# A nanobody against an ASCH domain

A glutamate on a loop just past a helix forms the only salt bridge between this target and the starting nanobody. The target is an ASCH domain-containing protein from Phycisphaerales.

Target sequence: MIHVAVVHKQYAELILAGEKTAELRLTKNRIVPFGRVHNNDTVYIKVASGPICAVAKVASIEAHEDLTPAKIRVLRKEVNDVVMGDSAFWNLKRTARYATVVYLKNIKPCDDGPDVSAARAANPRSAWLILER

Starting nanobody: QVQLVESGGGSAQPGGSLRLSCAVSGSISNIVIVGWFRQAPGKQRELVARIFAMLGSINYADSVKGRFTISRDNGWNTVYLQSNSLKPEDSAVYYCNVVLYDVSENSFKRYWGQGTQVTVSS

All structures and binding changes here are computed, not measured. Residues are numbered sequentially along each chain, without an antibody numbering scheme. Each mutant is built from, and compared with, the reference: the best design so far.

## CDR2 along the helix and loop

Problem: Binder Arg50 makes the salt bridge with target Glu19. What does R50Y do?

Solution: The mutant is predicted to bind far worse, and no reliable binding pose emerges. Tyrosine is neutral, so the lost charge pairing is the likely cause.

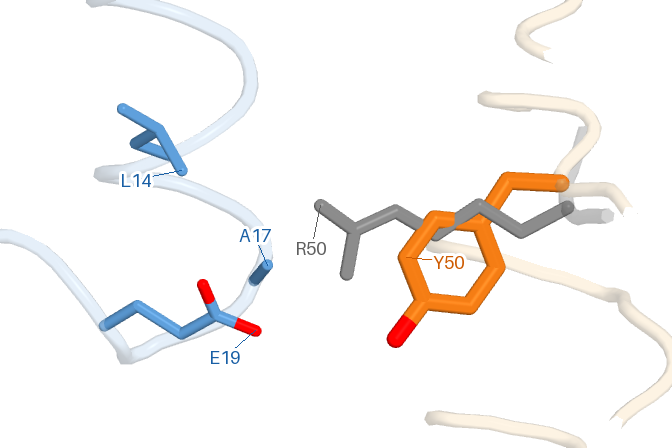
R50Y near target Leu14, Ala17 and Glu19, with the old side chain gray, the new one orange and target residues blue. Only one of the repeated predictions is pictured each time, with dashes for its possible hydrogen bonds; the description keeps to bonds found in a majority of the models.

Problem: Binder Phe52 rests against target Glu13 and Leu16. How does F52N fare?

Solution: It underperforms badly in silico, with no convincing placement on the target. A small polar amide probably cannot cover the helix as the ring does.

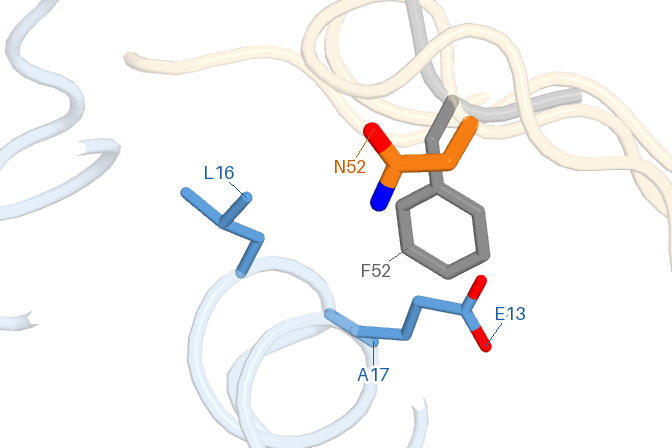
F52N with target Glu13, Leu16 and Ala17.

Problem: Binder Leu55 lies against target Leu16 and Cys53. What follows from L55A?

Solution: The swap is predicted to destabilize the complex severely, leaving its arrangement uncertain. Alanine is probably too short to fill this hydrophobic space.

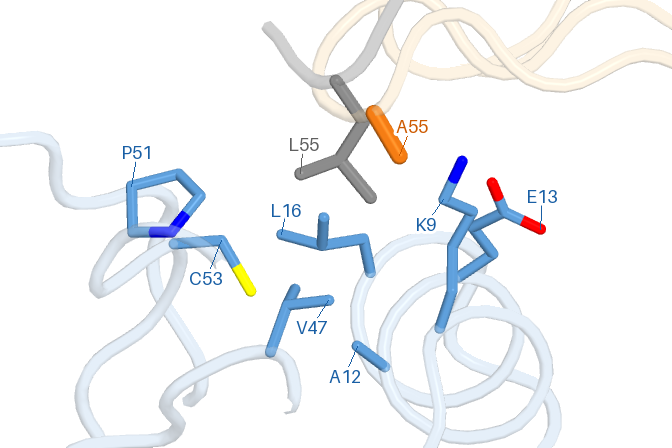
L55A with target Leu16, Val47 and Cys53.

## CDR1 and CDR3 at the helix end

Problem: Binder Val32 only grazes target Leu16 and Pro109. What happens with V32S?

Solution: This is expected to reduce affinity. Ser32 hydrogen-bonds to the backbone of target Leu16, binder Phe108 gains contact with target Leu16 and Gly18, and binder Arg110 forms a salt bridge with target Glu19. These gains do not explain the decline; perhaps a hydroxyl is costly in such nonpolar surroundings.

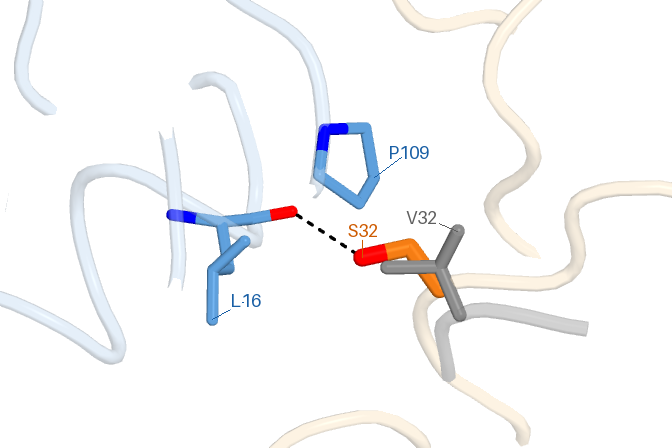
V32S with target Leu16 and Pro109.

Problem: Binder Arg110 hydrogen-bonds to the backbone of target Ala17. How does R110H compare?

Solution: The mutant outperforms the reference in silico and takes its place. His110 merely brushes Ala17, so the contacts do not account for the gain. A shorter, mostly neutral side chain may be easier to accommodate.

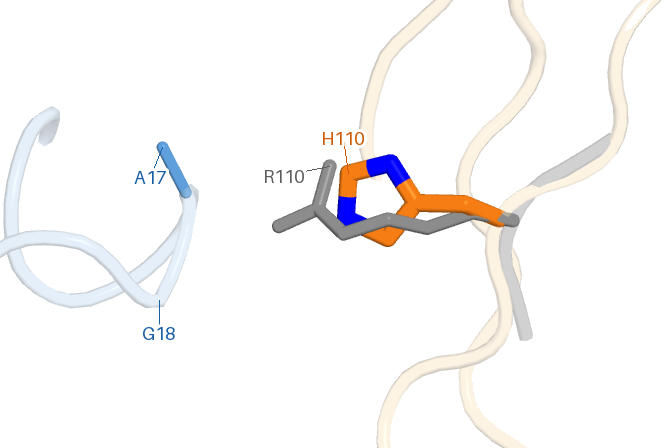
R110H with target Ala17 and Gly18.

## Around target Leu16

Problem: With His110 in place, binder Phe52 still covers target Glu13 and Leu16. What does F52N do now?

Solution: Predicted binding is again far worse, and no dependable pose is found. The ring appears to matter in both backgrounds.

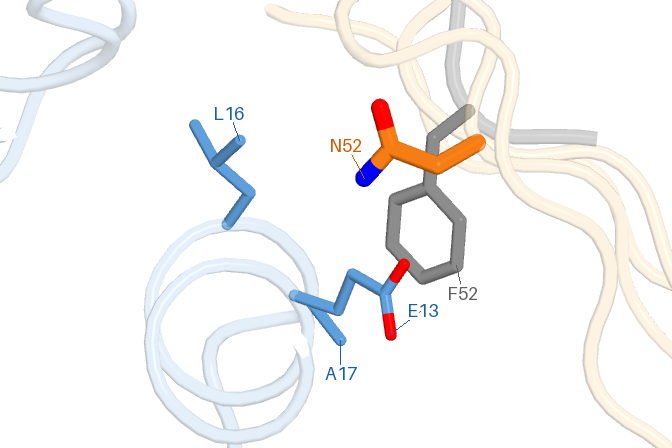
F52N beside target Glu13, Leu16 and Ala17.

Problem: In this reference, binder Leu55 contacts target Leu16 and Val47. What comes of L55V?

Solution: A large reduction in affinity is expected. Val55 meets target Lys9, Val47 and Cys53, but neither it nor binder Phe52 keeps contact with Leu16. New contacts from binder Val32 to target Pro109 and binder Ser57 to target Lys9 do not compensate. Valine, like alanine, probably lacks leucine's reach.

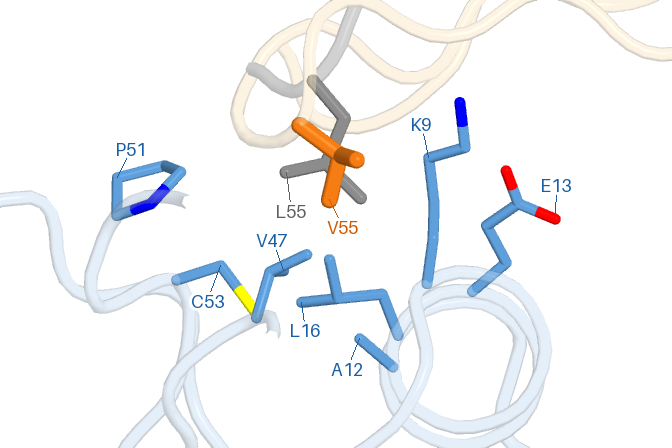
L55V with target Lys9, Leu16, Val47 and Cys53.

Problem: Binder Val32 now sits against target Leu16. What is the effect of V32T?

Solution: The complex is predicted to be strongly destabilized. Thr32 only skims target Leu16 and Pro109, and binder Phe52 loses Leu16. Threonine is close to valine in shape, so this result and the serine one together suggest that polarity is unwelcome here.

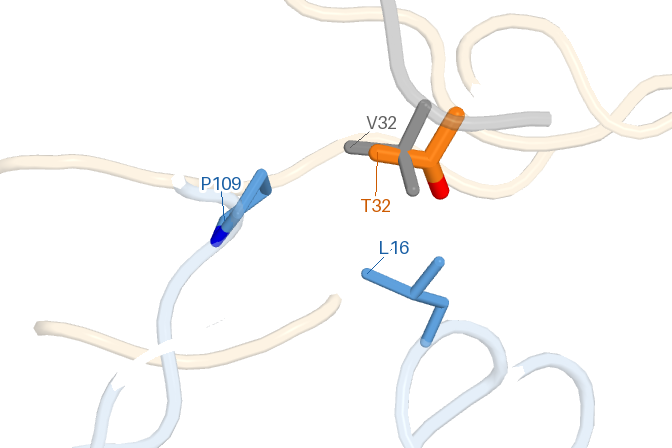
V32T with target Leu16 and Pro109.

## The target loop around Pro109

Problem: Binder Phe108 lies along target Ile107, Lys108 and Pro109. What does F108L change?

Solution: The swap is expected to enhance affinity, and the mutant becomes the reference, carrying His110 and Leu108. Leu108 contacts target Leu16 and Ile107. Binder Asn106 gains packing and a backbone hydrogen bond with the target's own Asn106, while binder His110 hydrogen-bonds to the backbone of target Ala17. The smaller side chain may let CDR3 settle closer.

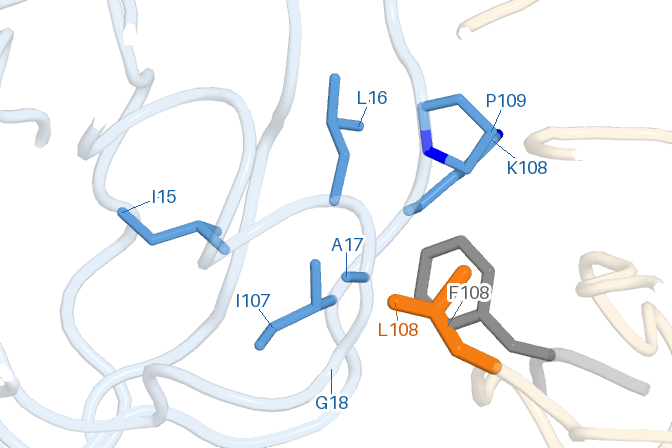
F108L with target Leu16, Ile107, Lys108 and Pro109.

## The flanks of CDR2

Problem: Binder Ser57 hydrogen-bonds to target Glu13. How does S57T perform?

Solution: It is predicted to bind about as well, so the reference stays. Thr57 keeps the bond and adds contact with target Lys9. The shared hydroxyl is probably what counts.

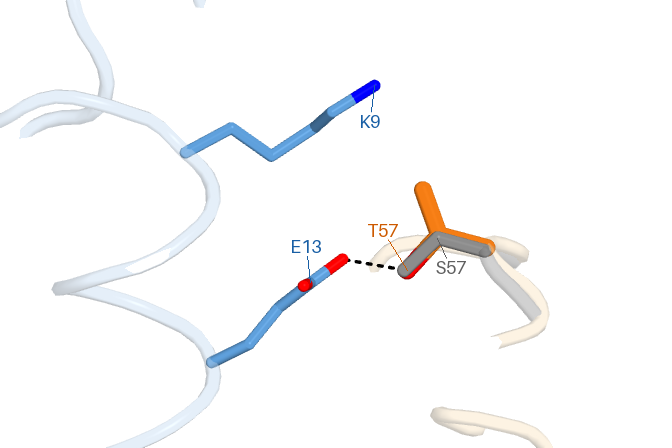
S57T with target Lys9 and Glu13.

Problem: Binder Met54 spans target Cys53, Pro109, Cys110 and Asp111. What results from M54I?

Solution: Expected affinity is essentially unchanged, and methionine is retained. Ile54 keeps all those partners except Asp111, suggesting that hydrophobic cover of the cysteines and proline is enough.

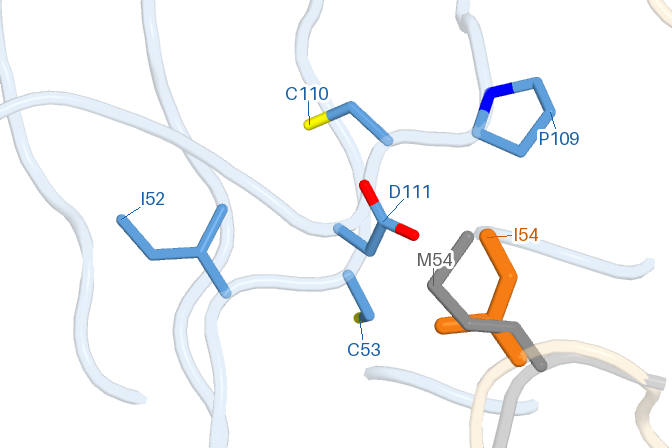
M54I with target Cys53, Pro109, Cys110 and Asp111.

## CDR3 against the target loop

Problem: Binder Tyr101 leans on target Lys108 and Pro109. How does Y101R turn out?

Solution: The mutant underperforms heavily in silico and yields no trustworthy pose. Arginine removes a ring suited to packing against proline and may be repelled by the lysine.

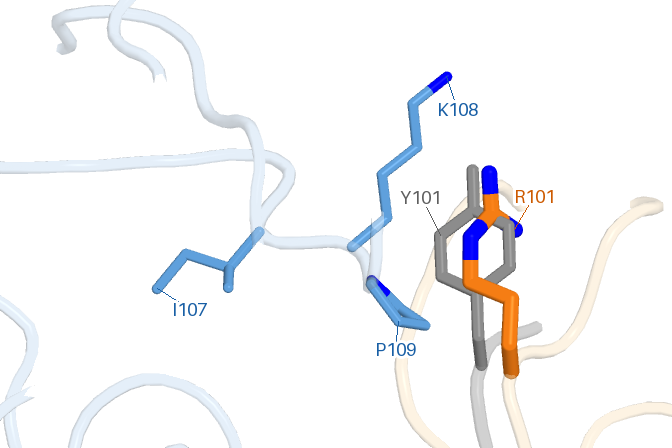
Y101R with target Ile107, Lys108 and Pro109.

Problem: Binder Asn106 touches target Asn106 and shares a backbone hydrogen bond with it. What does N106T do?

Solution: Predicted stability holds about level, and the swap is not kept. Thr106 preserves both interactions and adds another hydrogen bond to the same residue. The backbone bond, which either residue can make, may matter more than the side chain.

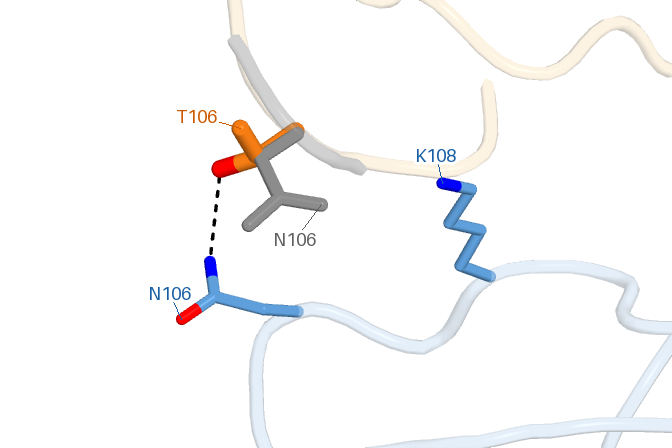
N106T with target Asn106 and Lys108.

Problem: Binder Leu108 nestles against target Leu16 and Ile107. What happens with L108R?

Solution: The mutant is predicted to bind much worse. Arg108 contacts target Ala17 instead, binder Val32 loses target Leu16, and the backbone hydrogen bonds involving binder Asn106 and His110 disappear. A long, charged side chain likely fits this nonpolar spot poorly.

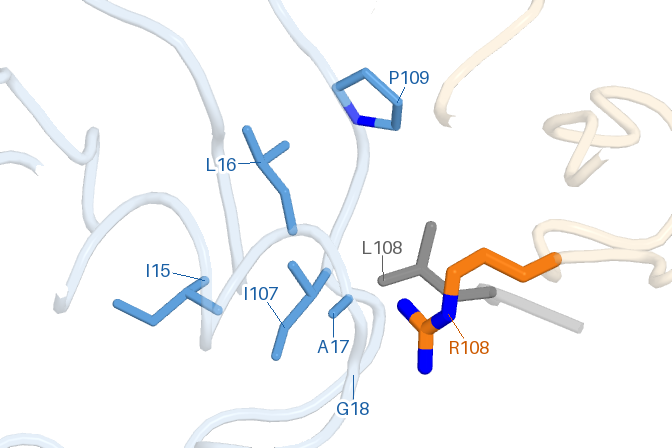
L108R with target Leu16, Ala17 and Ile107.

Problem: Binder Ser107 makes only glancing contact with target Ile107. How does S107Y fare?

Solution: It underperforms the reference in silico. Tyr107 engages Ile107 just as lightly, and binder Ser57 gains contact with target Lys9. The contacts leave the decline unexplained.

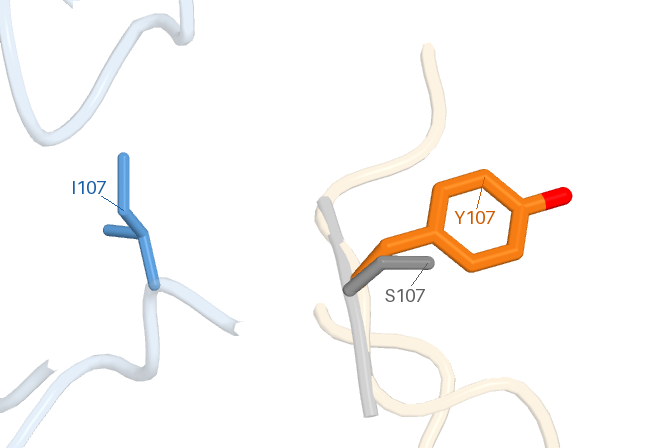
S107Y with target Ile107.

Problem: Binder Leu108 bridges target Leu16 and Ile107. What follows from L108Y?

Solution: Affinity is expected to fall sharply. Tyr108 lies against target Pro109 instead, and the backbone hydrogen bonds involving binder Asn106 and His110 are lost. Phenylalanine, arginine and tyrosine all lack these bonds, suggesting that larger side chains hold CDR3 out of position.

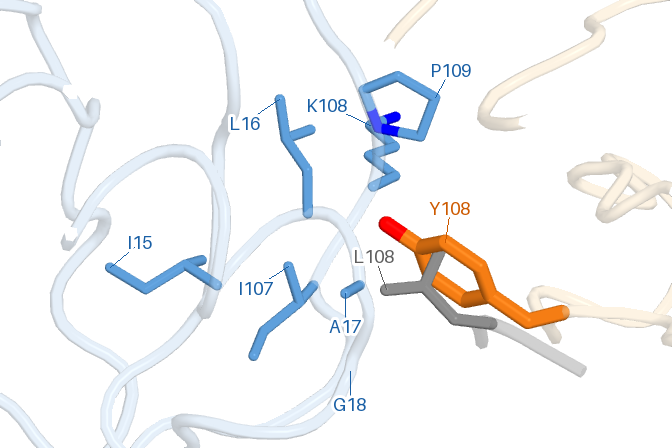
L108Y with target Leu16, Ile107 and Pro109.

## The whole interface

The best design carries R110H and F108L. It is predicted to bind far better than the starting nanobody, and its interface is modelled with confidence.

Final nanobody: QVQLVESGGGSAQPGGSLRLSCAVSGSISNIVIVGWFRQAPGKQRELVARIFAMLGSINYADSVKGRFTISRDNGWNTVYLQSNSLKPEDSAVYYCNVVLYDVSENSLKHYWGQGTQVTVSS

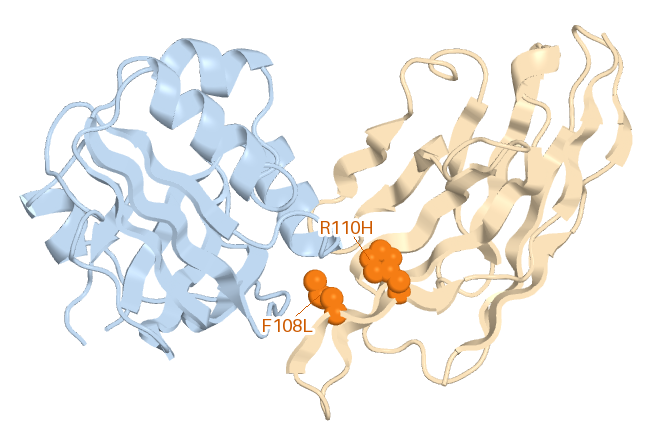
The final complex, with the target pale blue, the binder pale orange and the side chains that differ from the start as orange spheres.

The predictions favor a hydrophobic cluster around target Leu16, made of binder Val32, Phe52, Leu55 and Leu108. Beside it, they favor a positive charge at binder position 50 for target Glu19 and a ring at 101 against target Lys108 and Pro109. Histidine is preferred to arginine at binder position 110.

Other binder positions allow some choice: methionine or isoleucine at 54, serine or threonine at 57 for target Glu13, and asparagine or threonine at 106.

The computed results argue against polar side chains at binder positions 32 and 52, shorter ones at 55, larger or charged ones at 108, arginine at 101 and tyrosine at 50 or 107.